# Redesigning a minibinder against PTS lactose/cellobiose transporter subunit IIA

The target was the PTS lactose/cellobiose transporter subunit IIA of *Bombilactobacillus bombi*.

Target sequence: MNDKLVSIAMNIILHAGDARKLISEAGDNIANLQLNKAEKKLQSAHESILLAHKAQTNLLQKEANGENIPYSILFNHAQDTLMATTTEFNCTKQLIKLVKTFIKNKQEEDIK

Starting binder: MSELQKAALRALENQDADAFIAAFEEHGINPADIGVPDKEMEYVVEFAKNLSPSKKKRAAMRFADFMEPINQ

Modelled complex:
């Protein structure tokens, strides 16, 4: 067993979990049309995603150098969680963009 | 905190890997069903051993959320 691999997985889980909470809160902000708050939450979520990626940088360098990296189910699930979190982040960014466009178009219609 | 998060935290505070595994099983989350061996659950407890109380709480919460829902 590789206790270092589980430690890396836990750091990924911690940081991705923080990001997912912030992304969920940004979604709540969007639902209430609080787009500035949503953007600030997404900015913080992005920082957490970067920390999660940083947690595994040394391991990825070892793998690129041809070192044998033991398999860990927990680490594999942690990586999947990080990828899912990144997708949630990107989708939520697109939602903000879409809502801003709808608000802008409606405001231009009302002025006419 | 959820009841799972509280039980997980208590197990981490006590450095009790058996209690940690049992906390998840009692909440319908069998680590073996998702392929996580008991040894990796033991390493999570070891990871948390020297964390500050606030980090231990955060680790318990994030790990419990990571293990839930059933398809995680």
């Amino acid at each position: 067993m590789n206790d270092k691999l589980v430690s890396i997985a836990m750091n990924i889980i911690l940081h991705a979990g923080d990001a997912r909470k912030l992304i969920s809160e940004a979604g709540d902000n969007i639902a209430n049309l609080q787009l500035n708050k949503a953007e600030k939450k997404l900015q913080s979520a992005h920082e957490s995603i970067l920390l999660a990626h940083k947690a595994q940088t040394n391991l990825l360098q070892k793998e690129a150098n041809g070192e044998n990296i033991p398999y860990s189910i927990l680490f594999n699930h942690a990586q999947d969680t990080l990828m899912a979190t990144t997708t949630e982040f990107n989708c939520t960014k697109q939602l903000i963009k879409l809502v801003k466009t709808f608000i802008k178009n409606k405001q231009e219609e009302d002025i006419k | 905190m959820s009841e799972l998060q509280k039980a997980a935290l208590r197990a981490l505070e006590n450095q009790d890997a058996d209690a940690f595994i049992a906390a998840f099983e009692e909440h319908g989350i069998n680590p073996a069903d998702i392929g996580v061996p008991d040894k990796e659950m033991e390493y999570v407890v070891e990871f948390a051993k020297n964390l500050s109380p606030s980090k231990k709480k955060r680790a318990a919460m994030r790990f419990a959320d990571f293990m839930e829902p059933i398809n995680q």

All structures and binding effects described here were predicted by computation, and none was measured.

## Step 1: valine 36 to isoleucine and isoleucine 70 to alanine

The binder's loop residue Val36 only grazed target Ile73 and His77, and Ile70, in helix 4, had no lasting contact. Predicted affinity rose with the pair, and this design became the reference, the best so far. Ile36 settled against His77, while Ala70 made no stable contact. The extra carbon at 36 may have improved the fit, but neither replacement was tested alone.

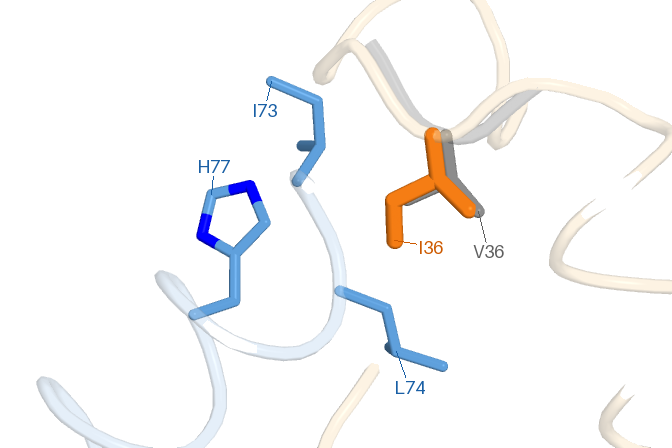
Valine 36 to isoleucine near target Ile73, Leu74 and His77, with the old side chain gray, the new one orange and target residues blue. Throughout, dashed lines are the polar contacts of just the one model drawn; the discussion ignores those that don't recur across predictions.

## Step 2: glutamate 40 to leucine

Glu40, in binder helix 3, touched target Val6 and hydrogen-bonded to Ser72 and the backbone of Ile73 and Leu74. Leucine was strongly disfavored by the calculation and was dropped. It lay against target Tyr71 and Leu74, and the binder's loop lost hold of His77. A hydrocarbon side chain probably suits this polar site poorly.

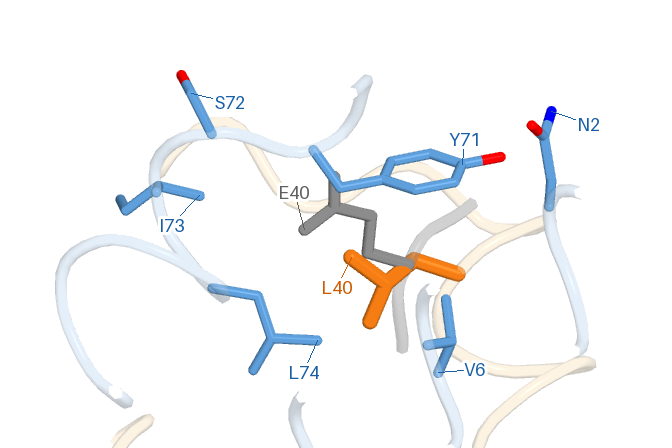
Glutamate 40 to leucine, with target Val6 and Tyr71 through Leu74.

## Step 3: phenylalanine 63 to alanine

In binder helix 4, Phe63 rested on target Met10, Ile13 and Leu74. The replacement was predicted to be highly deleterious, so the reference stood. Ala63 no longer reached the target, and the loop's contacts with His77 vanished. Removing the ring likely left a gap over this hydrophobic patch.

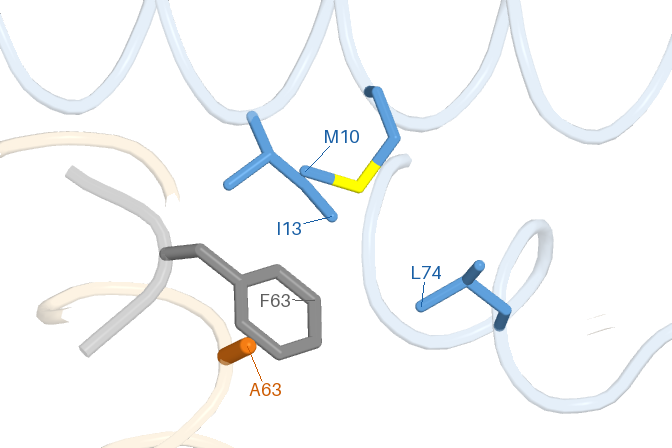
Phenylalanine 63 to alanine, with target Met10, Ile13 and Leu74.

## Step 4: arginine 62 to tyrosine

The binder's Arg62 lay along target Leu14, Gly17 and Asp18, forming a salt bridge with the aspartate. The calculation favored tyrosine, which entered the reference. Tyr62 covered the same residues and hydrogen-bonded to Asp18, although the loop's His77 contacts were lost. A flat ring may fit well over glycine, which has no side chain, while the hydroxyl still offers Asp18 a partner.

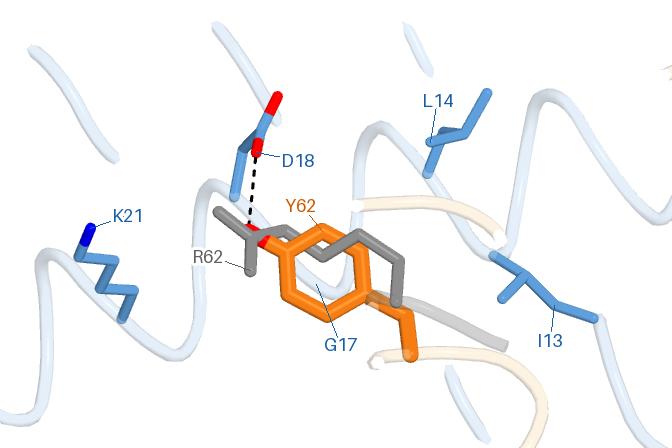
Arginine 62 to tyrosine, with target Leu14, Gly17 and Asp18.

## Step 5: valine 44 to glutamine

Val44, in binder helix 3, sat against target Met10. Predicted affinity fell steeply, and valine stayed. The variant could not be placed reliably on the target, so its contacts offered no explanation. A longer, polar side chain may be hard to bury beside methionine.

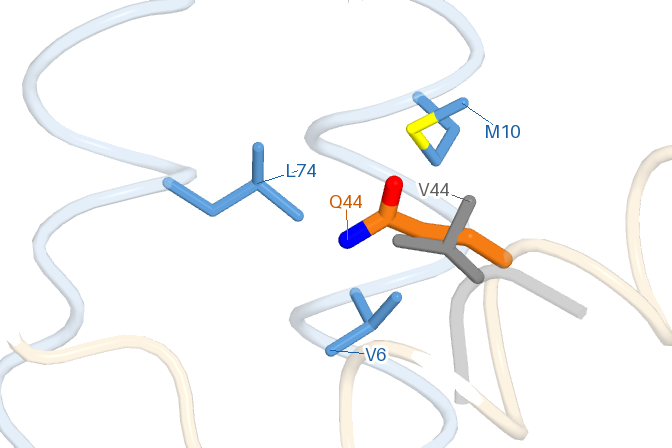
Valine 44 to glutamine, with target Val6, Met10 and Leu74.

## Step 6: proline 69 to glutamate

Pro69, in binder helix 4, had no consistent target contact. This replacement was predicted to be beneficial and joined the reference. Glu69 formed a salt bridge with target Arg20, while binder Glu40 and Ala70 gained contacts with target Leu74 and His77, respectively. The charge pair plausibly helped, and removing proline may also have steadied the helix.

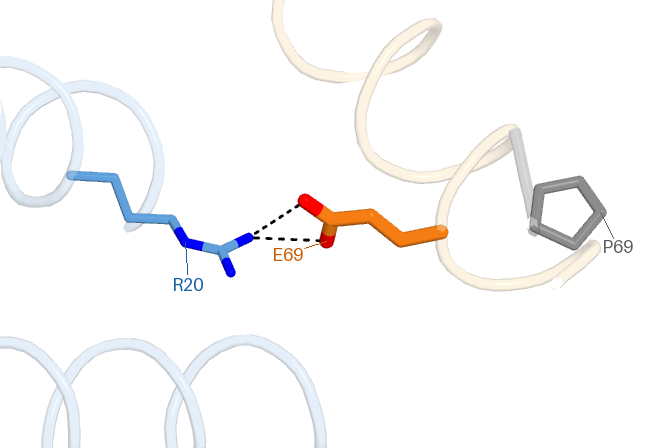
Proline 69 to glutamate, with target Arg20.

## Step 7: glutamate 40 to leucine

In the updated reference, binder Glu40 hydrogen-bonded to target Asn2 and Ser72 and touched Val6 and Leu74. Leucine again caused a large fall in predicted affinity and was discarded. It returned to target Tyr71 and Leu74, and binder Phe47 and Phe66 lost contact with target Leu14 and Ala78, respectively. The polarity mismatch apparently persisted in the new background.

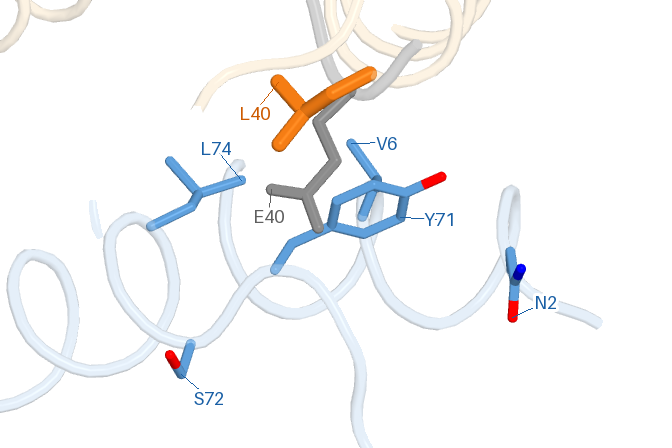
Glutamate 40 to leucine, with target Asn2, Val6, Tyr71, Ser72 and Leu74.

## Step 8: tyrosine 62 to phenylalanine and phenylalanine 63 to valine

The binder's Tyr62 covered target Leu14 and Gly17 and bonded to Asp18, while Phe63 met Met10 and Ile13. The calculation disfavored the pair, leaving the reference unchanged. In a shifted pose, Phe62 faced target Ile13, His77 and Thr81, and Val63 only brushed Met10. The missing hydroxyl, the smaller residue at 63, or both could have been responsible.

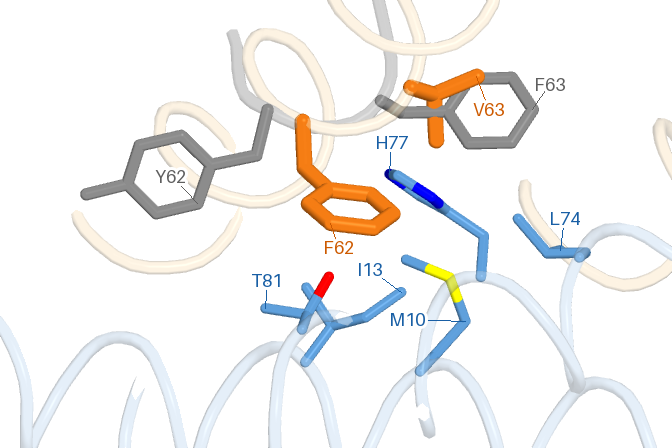
Tyrosine 62 to phenylalanine and phenylalanine 63 to valine, with the old binder laid onto the new pose beside target Met10, Ile13, His77 and Thr81.

## Step 9: glutamate 40 to aspartate

Binder Glu40 reached target Asn2, Val6, Ser72 and Leu74. Shortening it was predicted to be neutral, and glutamate remained. Asp40 kept only the Val6 contact and made neither hydrogen bond. Set beside the leucine results, this suggested that polar or acidic character mattered more than those particular bonds.

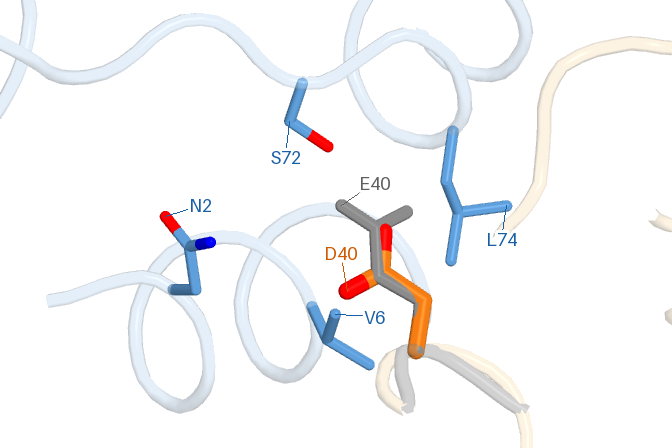
Glutamate 40 to aspartate, with target Asn2, Val6, Ser72 and Leu74.

## Step 10: tyrosine 43 to histidine

Tyr43, in binder helix 3, leaned on target Asn2, Asp3 and Val6. Predicted affinity hardly moved, so the reference was kept. His43 touched the same residues, implying that a smaller, more polar ring could cover this surface.

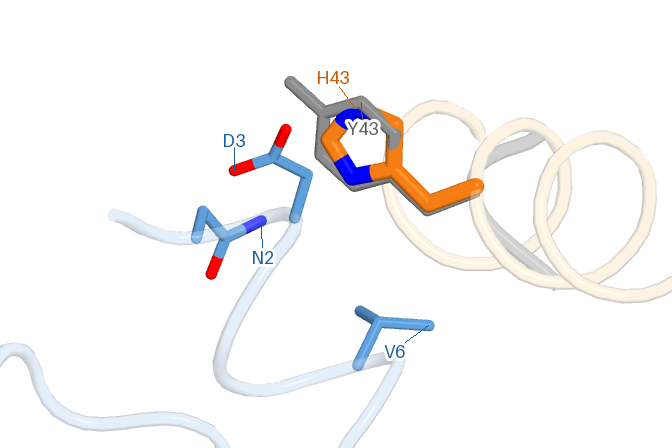
Tyrosine 43 to histidine, with target Asn2, Asp3 and Val6.

## Step 11: tyrosine 43 to phenylalanine

This replacement removed the hydroxyl from the binder ring lying on target Asn2, Asp3 and Val6. The calculation was indifferent, and tyrosine stayed. Phe43 preserved those contacts, so the hydroxyl appeared dispensable.

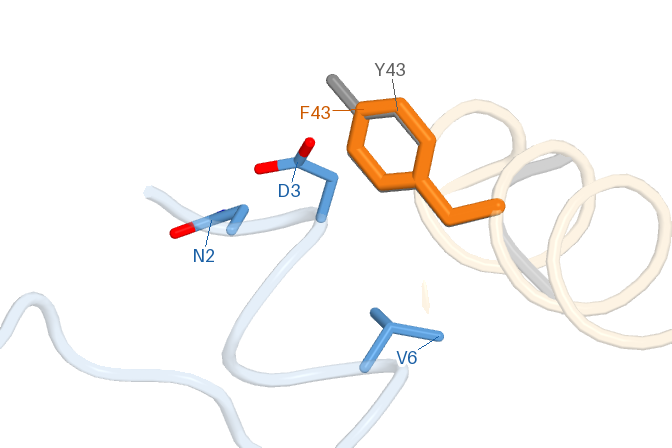
Tyrosine 43 to phenylalanine, with target Asn2, Asp3 and Val6.

## Step 12: tyrosine 62 to tryptophan and phenylalanine 63 to arginine

Together, binder Tyr62 and Phe63 spanned the target helix from Met10 to Asp18. The combination was predicted to be severely deleterious and was set aside. No trustworthy binding arrangement emerged. Arginine may have brought charge into a hydrophobic patch, or tryptophan may have been too bulky, but the effects could not be separated.

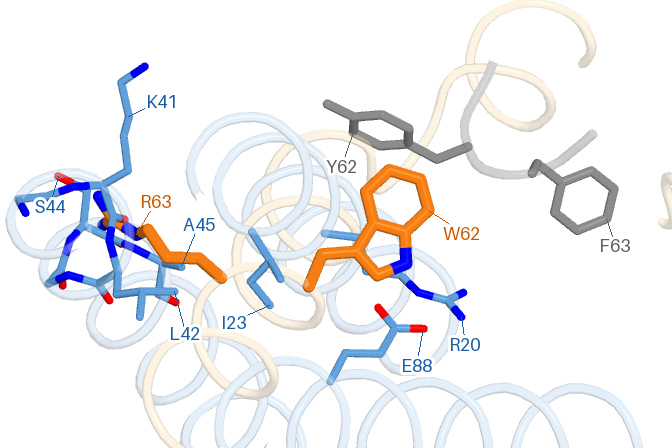
Tyrosine 62 to tryptophan and phenylalanine 63 to arginine, with the variant laid onto the earlier design's pose and target Arg20, Ile23, Lys40 through Ala45 and Glu88 drawn.

## Step 13: arginine 58 to tyrosine

Arg58, in binder helix 4, formed a salt bridge with target Asp18. The replacement was neutral in the calculation and was not adopted. Tyr58 lay on target Ile13 and Gly17 in an altered pose, and binder Lys55 took over the bridge to Asp18, which may have compensated.

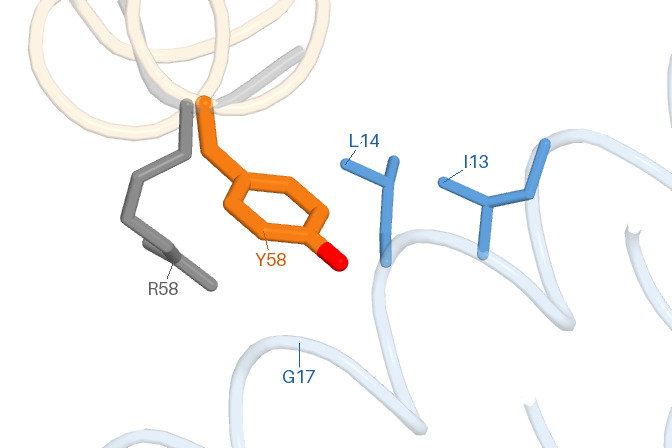
Arginine 58 to tyrosine, with the old binder laid onto the new pose beside target Ile13, Leu14 and Gly17.

## Step 14: phenylalanine 47 to leucine and phenylalanine 66 to isoleucine

Phe47, in binder helix 3, covered target Ser7, Met10, Asn11 and Leu14; Phe66, in helix 4, covered Ile13, Leu74, His77 and Ala78. Predicted affinity dropped sharply, and both rings were retained. Leu47 reached only target Val6 and Ser7, and Ile66 only Ile13 and Thr81. The smaller side chains probably buried less surface, though each one's share was unknown.

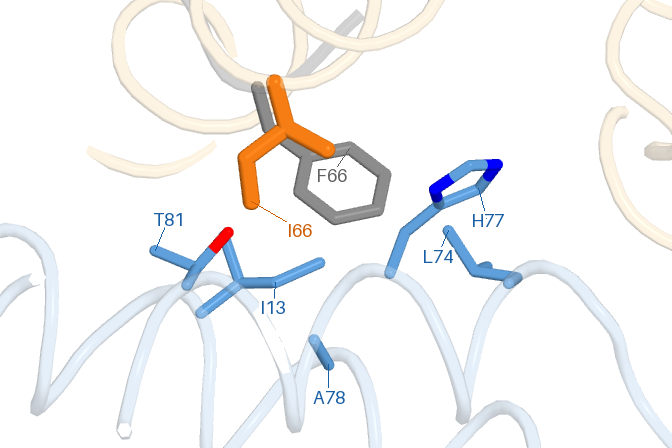
Phenylalanine 66 to isoleucine, with target Ile13, Leu74, His77, Ala78 and Thr81.

## Step 15: tyrosine 62 to methionine

Binder Tyr62 combined contact along target Leu14 and Gly17 with a hydrogen bond to Asp18. Methionine was disfavored by the calculation, so tyrosine stayed. Met62 touched target Ile13 and Gly17 but left Leu14 and Asp18. Since arginine had also trailed tyrosine, the site seemed to prefer a ring and a hydrogen-bond donor together.

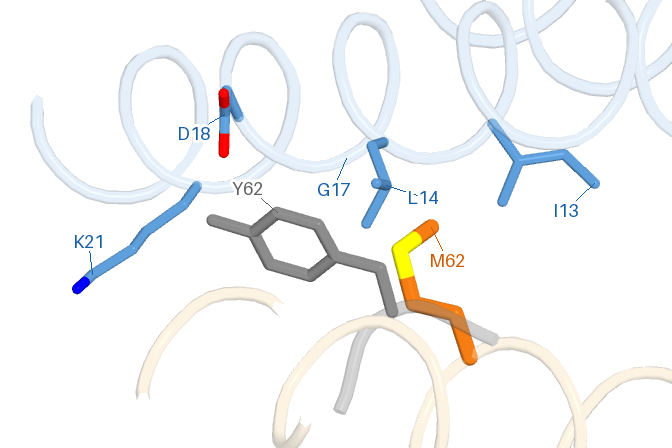
Tyrosine 62 to methionine, with target Ile13, Leu14, Gly17 and Asp18.

## Step 16: tyrosine 43 to phenylalanine and alanine 59 to tryptophan

The binder's Tyr43 rested on target Asn2, Asp3 and Val6, while Ala59, in helix 4, skimmed Met10 and Leu14. The pair was predicted to be strongly deleterious and was not kept. Phe43 held the same contacts and had been neutral alone, which pointed to tryptophan. Trp59 touched target Met10 and Leu14 and hydrogen-bonded to the Met10 backbone, but binder Phe47 lost Asn11 and Leu14, suggesting that the bulky ring crowded it out.

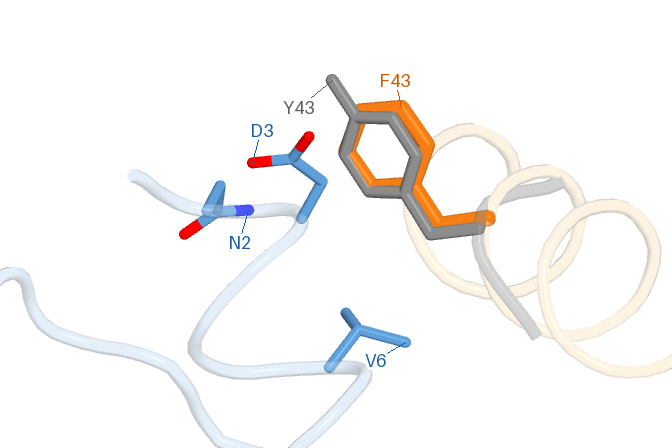
Tyrosine 43 to phenylalanine, with target Asn2, Asp3 and Val6.

## Step 17: lysine 55 to glutamine

Lys55, in binder helix 4, touched target Leu14. Predicted affinity was essentially unchanged, and the reference stood. Gln55 had no persistent target contact, so the lysine probably contributed little in this background.

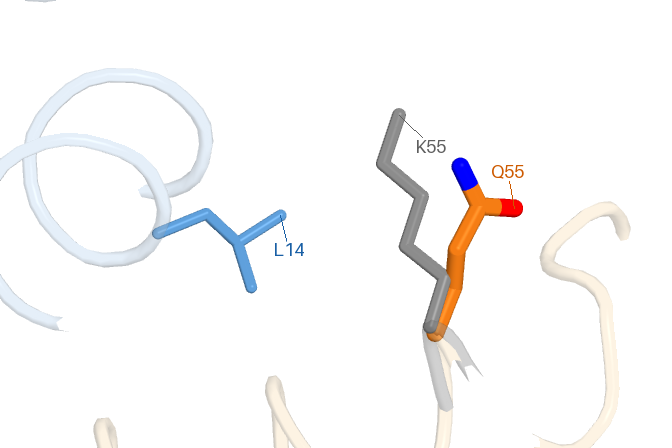
Lysine 55 to glutamine, with target Leu14.

## Step 18: isoleucine 36 to leucine

Ile36, in the binder's loop, now rested against target Leu74. Predicted affinity fell, and isoleucine was retained. Leu36 moved to target Ile73, while binder Glu40 lost its bond to Ser72 and Phe66 lost Ile13. As the two side chains are isomers, branching rather than size probably made the difference.

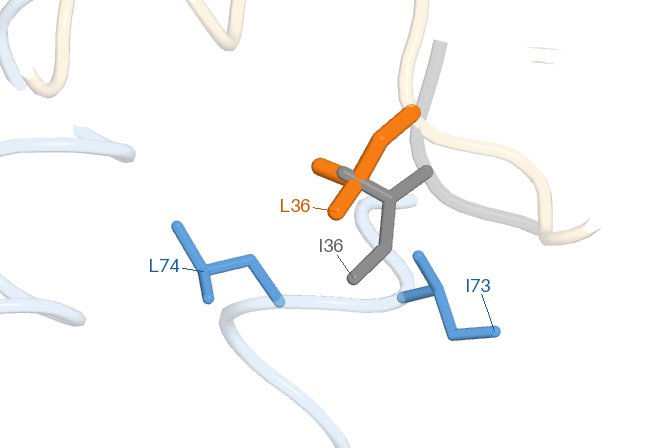
Isoleucine 36 to leucine, with target Ile73 and Leu74.

## The resulting design

The best design was the reference from step 6, carrying valine 36 to isoleucine, arginine 62 to tyrosine, proline 69 to glutamate and isoleucine 70 to alanine. Its predicted affinity was far above that of the start, and its interface was modelled with confidence.

Final binder: MSELQKAALRALENQDADAFIAAFEEHGINPADIGIPDKEMEYVVEFAKNLSPSKKKRAAMYFADFMEEANQ

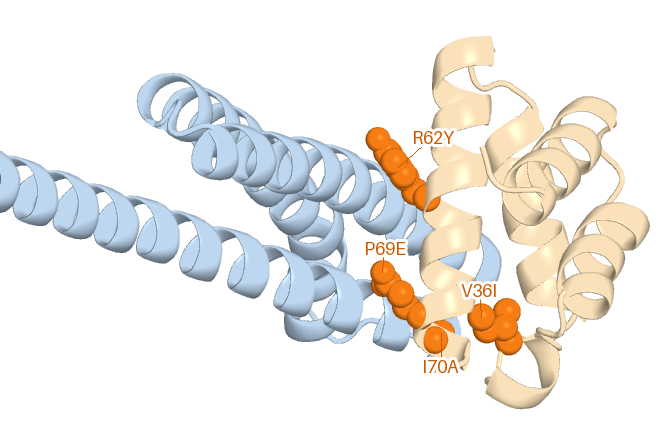
The whole final complex, with the target pale blue, the binder pale orange and side chains that differ from the start as orange spheres.

## What the predictions favor

The predictions favored a hydrophobic center over target Met10, Ile13, Leu14 and Leu74, supplied by binder Val44, Phe47, Phe63 and Phe66, although Phe47 and Phe66 were only tested together. Around it, they favored tyrosine at binder position 62 for target Gly17 and Asp18, glutamate at 69 for target Arg20, an acidic residue at 40 near target Val6 and Ser72, and isoleucine over leucine at 36. Binder position 43 accepted every ring tried, while 55 and 58 each tolerated losing their charge.

The changes to avoid, by these calculations, were shrinking the binder's central rings, placing glutamine at 44 or leucine at 40, trading Tyr62 for methionine, and forcing bulk into position 59.